# Substitutions in a nanobody against an ADP-ribose binding module

The surface this nanobody covers is formed by two helices, an adjoining strand and a polar loop. The helices offer hydrophobic side chains, while the strand and loop offer backbone groups for hydrogen bonding. The target is an ADP-ribose binding module from Eubacteriales.

Target sequence: MGPIWRGGDNNEDELLASCYRSSLQLAVDNGLKTIAFPSISTGAYKFPIKRAAKIAIKEIYDFLCQNDSLTQVIMVCFDEMTQKAYEEALE

Starting nanobody: DVQLQESGGGLVQAGGSLRLSCAASGSLSGHLTVGWWRQAPGKEREFVARIILLSYIRLADSVKGRFTISIDSAENTLALQMNRLKPEDTAVYYCFAMFFGSYWGQGTQVTVSS

This is the structural model for those sequences.
């Protein structure tokens, strides 16, 4: 469960980062090779999409740099605006 | 969707070298991870090498010092240079790319004879 956006002064960045990190570790701990994420907190919870995308990609990047057991980490984007935000964050 | 096509496989004697290539129909930079996996007969597909965010390279322990992964940006291709090949490297080698989906090539056979 990701954070509700309250303006950025309530540790929302770190809470979001922790959600990705914990989910990745849980997948590995349960022997999974694949995990798929929605864009956490960027819907009804209103986390700014571009900011969230950078956090998500950084956490996934850091995890994959240290862990070889996950084959696939997929970001499931339900609209073009979300996918563009993640594409920009990959640059 | 991206389509991936491997080439460069073949038969080689132990101690020899091969260079695999993977051509992509779309930019490799649009994916978080690109890399190579392999599958030997009767075994599960196993990790060989990957590049994360086009910058961080991971190699399986079994190929470190022998294999090198790289991207040729001019040709938009991913390469795997395989040196000092051993019979245990015999497998079908698959190129992959992922983030918004998972995309795999059809594979290229590498056979290393003693």
């Amino acid at each position: 469960m990701g954070p509700i956006w309250r303006g950025g002064d309530n540790n929302e960045d770190e809470l979001l980062a922790s959600c990705y990190r914990s989910s990745l570790q849980l997948a590995v701990d349960n022997g999974l090779k694949t995990i798929a994420f929605p864009s956490i907190s960027t819907g009804a919870y209103k986390f700014p999409i571009k900011r969230a995308a950078k956090i998500a990609i950084k956490e996934i990047y850091d995890f994959l740099c240290q862990n070889d057991s996950l084959t696939q980490v997929i970001m499931v984007c339900f609209d073009e605006m979300t996918q563009k935000a993640y594409e920009e964050a990959l640059e | 969707d991206v389509q991936l096509q491997e080439s460069g496989g073949g038969l080689v004697q132990a101690g020899g070298s091969l260079r695999l290539s993977c051509a992509a129909s779309g930019s490799l930079s649009g994916h978080l991870t690109v890399g190579w996996w392999r599958q030997a007969p009767g075994k599960e597909r196993e990790f060989v090498a990957r590049i994360i965010l086009l910058s961080y390279i991971r190699l399986a322990d079994s190929v470190k010092g022998r294999f090198t992964i790289s991207i040729d940006s001019a040709e938009n291709t991913l390469a795997l240079q395989m040196n000092r090949l051993k019979p245990e490297d015999t497998a079908v080698y698959y190129c992959f790319a992922m983030f918004f989906g998972s995309y795999w090539g059809q594979g290229t056979q590498v056979t290393v004879s003693s």

Every structure and binding effect described here is computed, not measured. Residues are numbered sequentially along each chain, without an antibody numbering scheme.

In the starting design, CDR3 places F99 among target I57, I60, M75, Y86 and L90, with F100 alongside. CDR2 covers target Y61, L64 and C65 and reaches D68 in the loop, while L32 of CDR1 rests on target I60 and L90. Each variant is made from, and compared with, the best design so far, called the parent. Substitutions are always in the binder.

## R50N + S55D + F99R

R50 forms a salt bridge with target D68 and hydrogen bonds to the backbone of N67 and L70. S55 grazes target Y61, and F99 adds a backbone hydrogen bond with target M75 to its hydrophobic packing.

The calculation strongly disfavors this variant and finds no reliable binding mode. Placing a charge in the nonpolar site of F99 is a plausible cause, although the three effects cannot be separated.

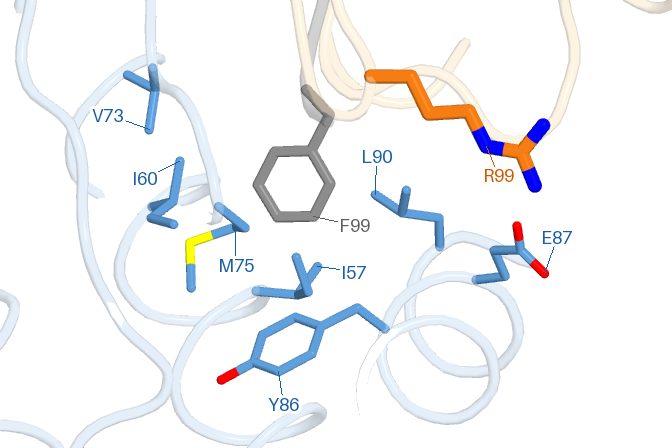
F99R among target I57, I60, M75, Y86 and L90, with the old side chain gray, the new one orange and target residues blue. The close-ups each come from a single predicted structure, whose polar contacts are dashed; the text counts only contacts that most of the models share.

## H31E + R50P + G101Y

H31 and G101 only brush target L90 and I74, respectively, whereas R50 bonds to the target loop around D68.

Binding is predicted to weaken greatly, and the nanobody's placement becomes uncertain. Proline may distort the strand leading into CDR2, but either accompanying substitution could also be responsible.

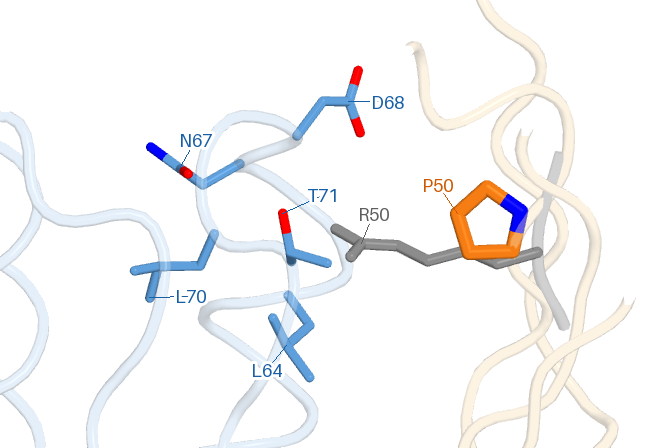
R50P, laid onto the parent's pose, near target N67, D68 and L70.

## F100L

The F100 ring lies against target C77, Q83, Y86, E87 and L90.

Leucine leaves predicted binding about the same, so the parent stays. It keeps target Y86, E87 and L90 and trades C77 and Q83 for M75, while binder F99 gains target V73 and I74. An aromatic ring appears dispensable at position 100.

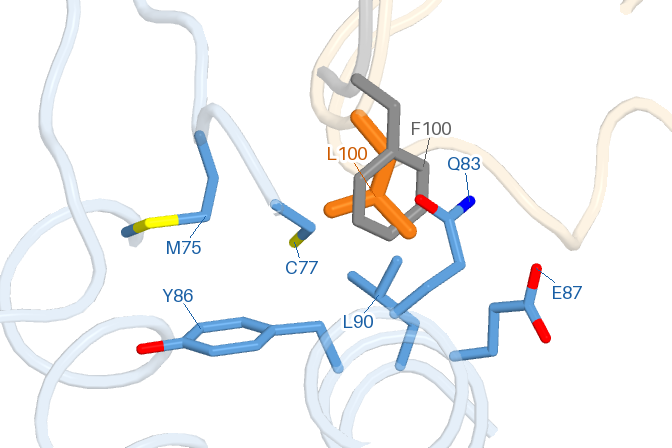
F100L beside target M75, Y86, E87 and L90.

## F100Y

This substitution adds a hydroxyl to the ring that sits between target C77 and the helix carrying Y86.

The variant is strongly disfavored by the calculation, with no trustworthy pose. Perhaps the hydroxyl lacks room, or loses its water without finding a hydrogen-bond partner.

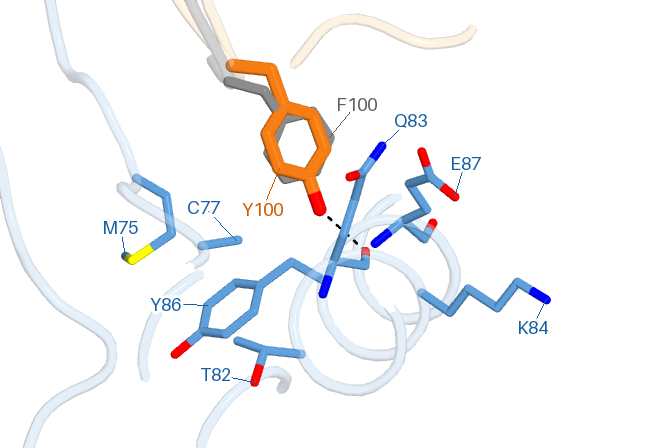
F100Y near target M75, C77, Q83 and Y86.

## L53V + S102A

L53 in CDR2 contacts target Y61 and L90, and S102 in CDR3 hydrogen-bonds to target Q72.

Together the substitutions are predicted to weaken binding sharply. No dependable complex emerges, and the original contacts do not explain so large a loss from such modest changes.

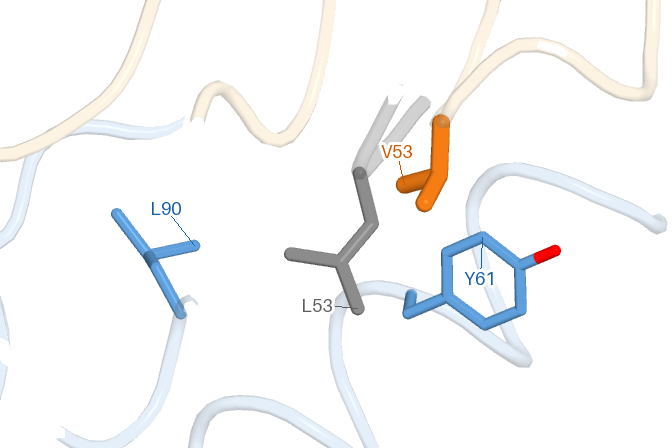
L53V next to target Y61 and L90.

## G30R + S55E

Both positions lie at the rim, where G30 in CDR1 skims target L90 and S55 in CDR2 skims target Y61.

The pair is favored by the calculation and becomes the parent. R30 forms a salt bridge with target E87, and E55 a hydrogen bond with target Y61. Longer side chains seem to bring polar partners within reach, though this variant alone cannot show which matters.

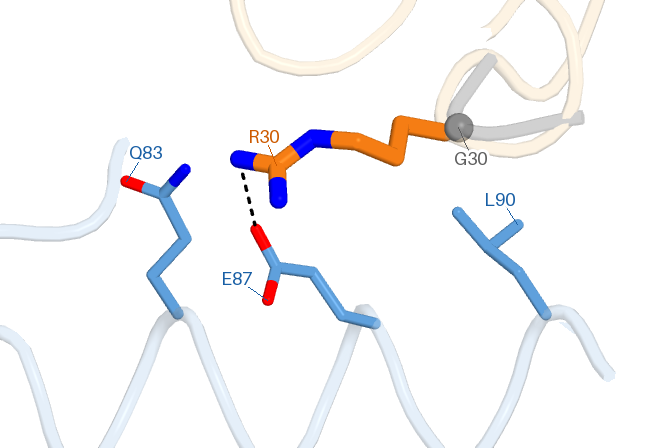
G30R with target Q83, E87 and L90.

## L53G

Glycine removes the leucine side chain that leans on target Y61 and L90.

This is predicted to strengthen binding, and G53 is carried forward. It hardly meets target Y61, but binder E55 now packs against that ring. The extra room or backbone freedom may let CDR2 settle more comfortably, which branched valine would not offer.

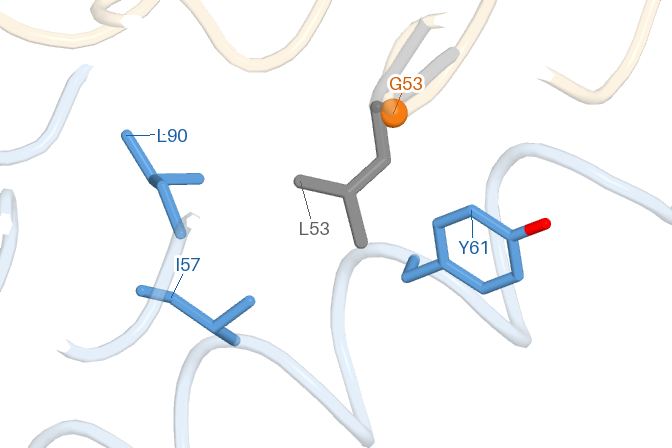
L53G near target I57, Y61 and L90.

## H31S

H31 in CDR1 makes only glancing contact with target L90.

Serine is heavily disfavored by the calculation, and the binding mode is no longer well defined. Target contacts do not account for this; histidine may instead support the shape of CDR1.

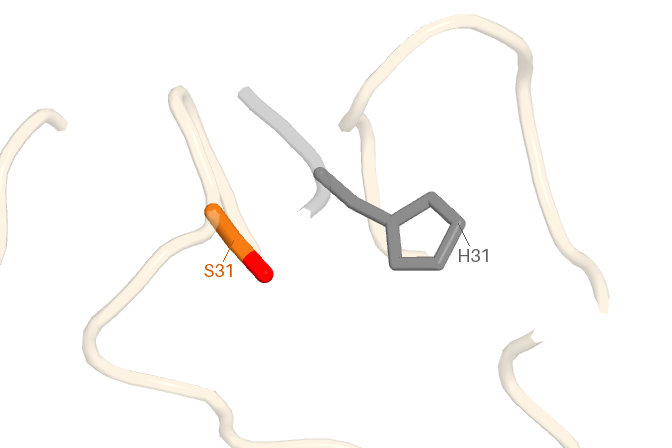
H31S, with no target residue close enough to be drawn.

## M98S

M98 in CDR3 lies along the target strand at Q72, V73 and I74.

The calculation is essentially indifferent to serine, and the parent is retained. S98 scarcely reaches those residues, which suggests that the methionine's packing contributes little.

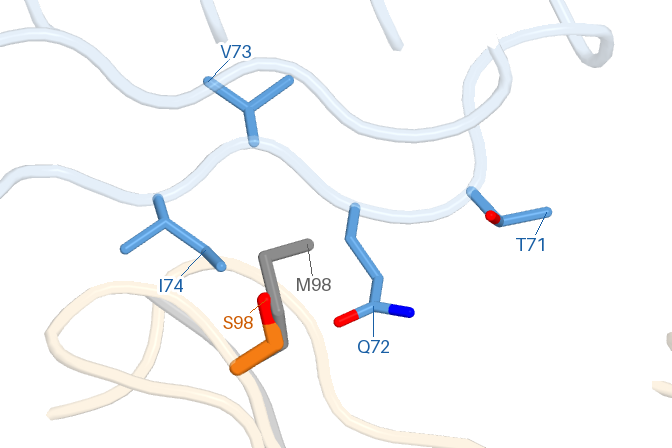
M98S along target T71, Q72, V73 and I74.

## M98D

Aspartate now replaces the same methionine over target Q72, V73 and I74.

Predicted binding weakens. D98 only brushes the target, and binder R50 loses its salt bridge to target D68, although R50 and Y56 gain hydrogen bonds to the target backbone. Since serine is tolerated, the likely cost is a partly buried charge rather than lost bulk.

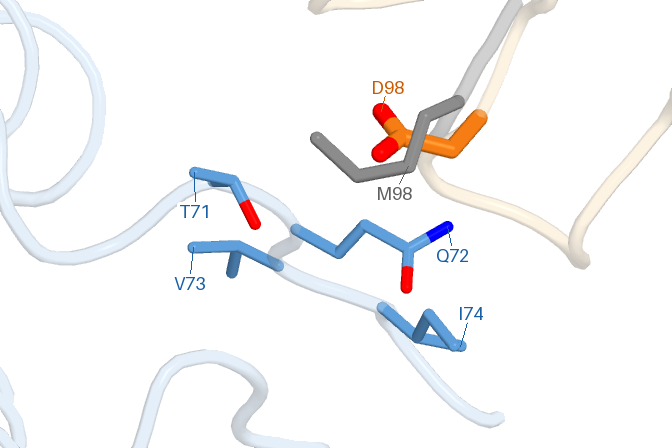
M98D opposite target T71, Q72, V73 and I74.

## F99V + F100Y

The two phenylalanines together cover the target's hydrophobic patch, from I57 and I60 across to C77 and Y86.

A large loss of binding is predicted, without a credible pose. F100Y does this on its own, so the effect of valine remains unknown.

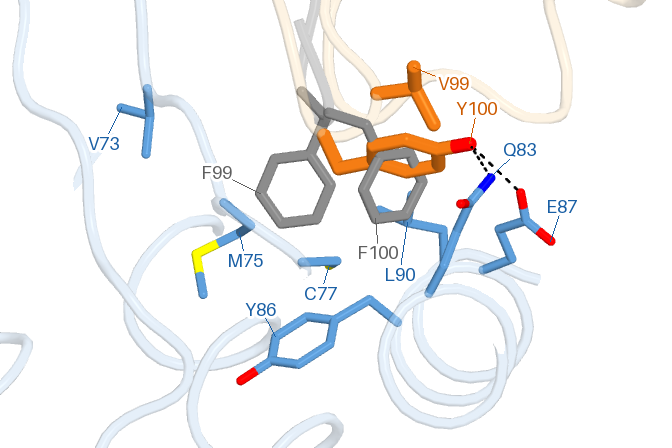
F99V and F100Y near target V73, M75, Y86 and L90.

## R30Y

R30 pairs its positive charge with target E87.

With tyrosine, predicted binding is roughly unchanged, and arginine stays. Y30 packs against target E87 and E91 and hydrogen-bonds to E91. Either these contacts replace the salt bridge, or the position has little influence.

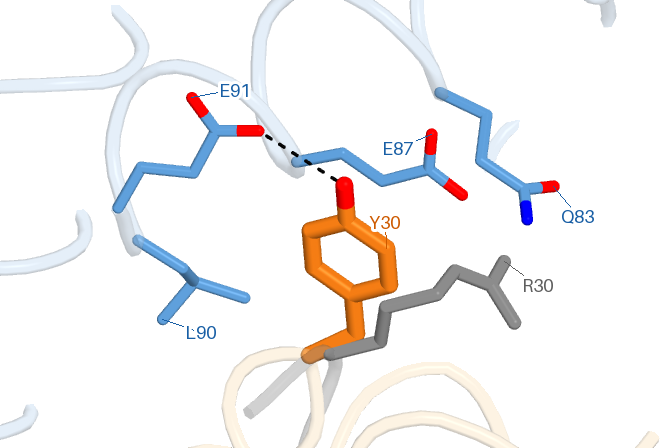
R30Y beside target E87, L90 and E91.

## Y56H + F100L + S102A

Y56 rests on target Y61 and C65, F100 lies against the target helix carrying Y86, and S102 hydrogen-bonds to target Q72.

The calculation neither favors nor disfavors the combination, which is not kept. H56 contacts target C65 and bonds to its backbone, L100 meets target M75, Y86, E87 and L90, and A102 touches target Q72. The serine hydrogen bond seems expendable in this setting.

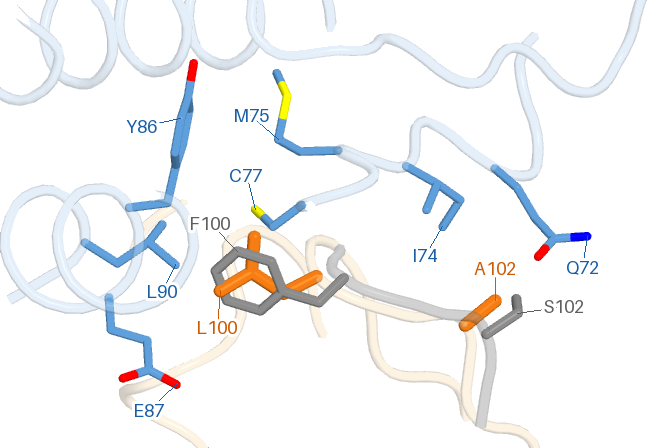
F100L and S102A with target Q72, M75, Y86 and L90.

## R50D + Y56H + M98S

R50 holds target D68 and the backbone of N67 and L70. Y56 covers target Y61 and C65, and M98 lies on the target strand.

This variant is predicted to strengthen binding and becomes the parent. D50 and S98 make little contact, while H56 hydrogen-bonds to the backbone of target C65. Binder R58 gives up its own salt bridge with target D68 and takes over the backbone bonds to N67 and L70, and framework F47 gains target T71. This rearrangement may underlie the gain, but no single substitution can be credited.

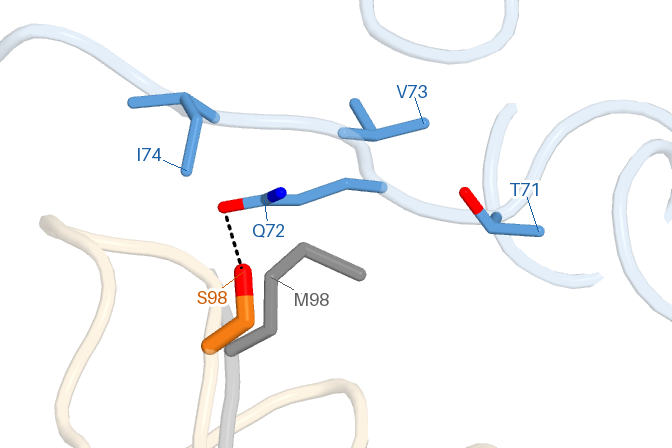
M98S facing target T71, Q72, V73 and I74.

## R30L + I52L + F100W

R30 pairs with target E87, I52 contacts target Y61 and L64, and F100 reaches from target C77 to L90.

The calculation disfavors the set. L30 touches target E87 without a salt bridge, and L52 adds target C65. W100 loses target L90, and binder F99 loses target I60 and V73. The larger indole may displace its neighbor, though its effect is not isolated.

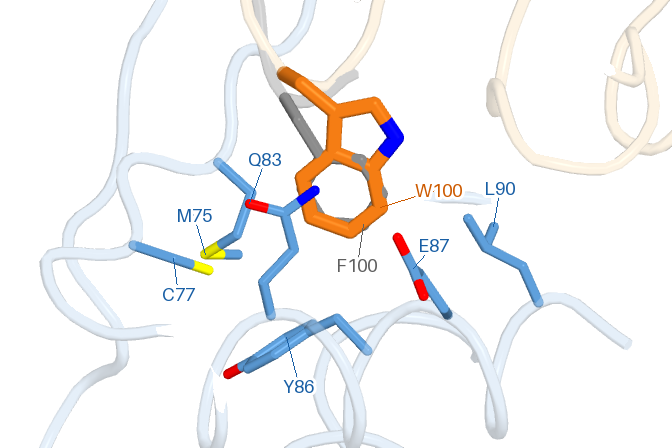
F100W among target C77, Q83, Y86, E87 and L90.

## R30G

Restoring the original glycine removes the salt bridge to target E87.

Predicted binding holds about level, and the parent keeps R30. G30 merely grazes target L90, while binder L32 gains target Y61. The salt bridge thus appears to add little, hinting that S55E mattered more in the earlier pair.

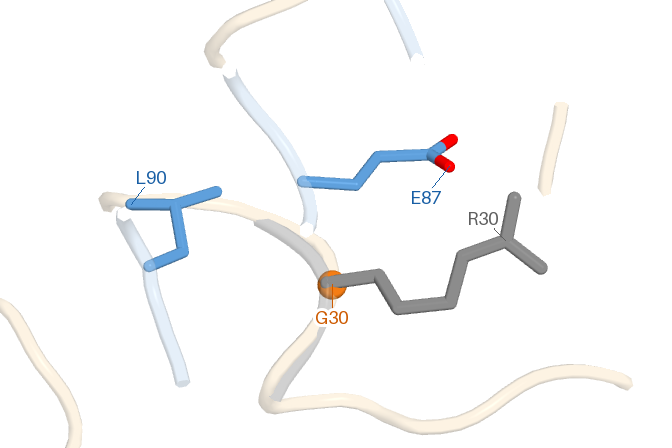
R30G near target E87 and L90.

## F96G + G101Q

In CDR3, F96 lies against target Q72, and G101 just reaches target I74.

The calculation shows no clear preference, so the parent stands. G96 has no persistent target contact, and Q101 still only brushes I74. Both positions seem peripheral to the interface.

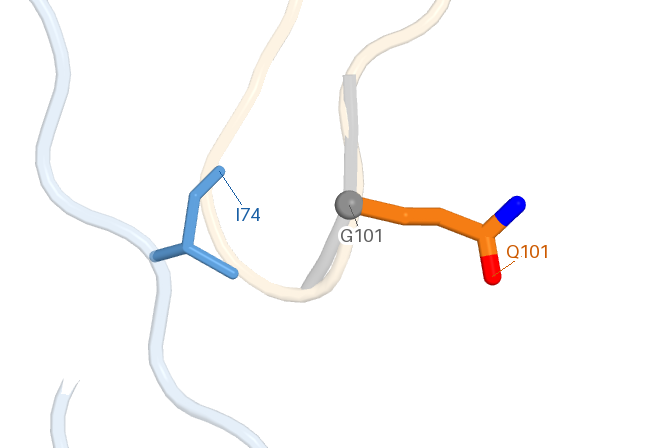
G101Q beside target I74.

## S98W + S102G

S98 sits loosely over the target strand, where S102 hydrogen-bonds to target Q72.

These substitutions are predicted to weaken binding. W98 packs against target Q72 and I74, but G102 makes no lasting contact and framework W37 loses target T71. Tryptophan may push the framework away, or glycine may loosen CDR3.

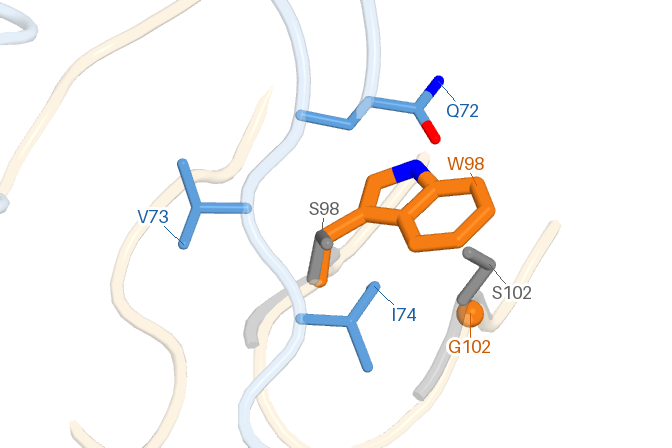
S98W and S102G along target Q72, V73 and I74.

## F100I + S102F

F100 contacts target C77 and the neighboring helix, and S102 bonds to target Q72.

The variant is disfavored by the calculation. I100 keeps the helix contacts but loses target C77, F102 replaces a hydrogen bond with packing, and binder W37 loses target T71. Leucine also gives up C77 without penalty, so isoleucine's branching or the bulk of F102 is a likelier cause.

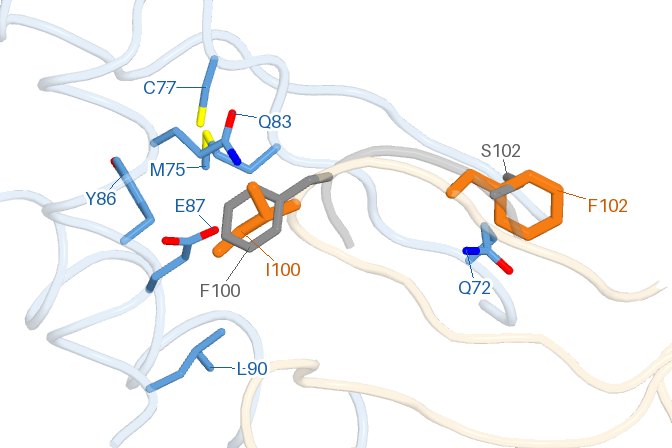
F100I and S102F with target Q72, C77, Y86 and L90.

## The resulting design

The best design overall carries G30R + R50D + L53G + S55E + Y56H + M98S. It is predicted to bind far more strongly than the starting nanobody, through a confidently modelled interface.

Final sequence: DVQLQESGGGLVQAGGSLRLSCAASGSLSRHLTVGWWRQAPGKEREFVADIIGLEHIRLADSVKGRFTISIDSAENTLALQMNRLKPEDTAVYYCFASFFGSYWGQGTQVTVSS

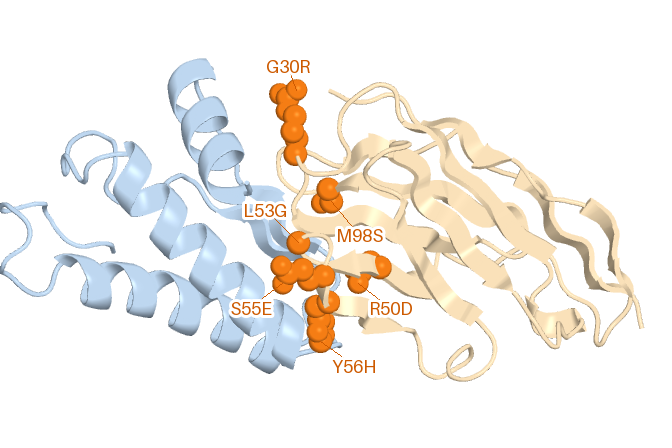
The whole final complex, with the target pale blue, the binder pale orange and side chains that differ from the start as orange spheres.

## What this target wants from a binder

The predictions favor a hydrophobic center in CDR3. F99 fills the patch around target I60, M75 and Y86 and bonds to the strand backbone, although it is never substituted alone. Position 100 takes phenylalanine or leucine. Binder L32 and I52 extend the nonpolar contact over the helices.

Around this center, the favored CDR2 has glycine at 53 and hydrogen-bonding side chains nearby: E55 for target Y61, H56 for the backbone of target C65, and R58 for the backbone of target N67 and L70. Salt bridges to target D68 and E87 appear optional, and a small neutral residue suffices at binder position 98.

The calculations argue against tyrosine at 100, aspartate at 98 and serine in place of H31. Less certainly, because these occur only in combinations, they also disfavor arginine at 99, proline at 50, valine at 53, tryptophan or isoleucine at 100, and large aromatic side chains at 98 or 102.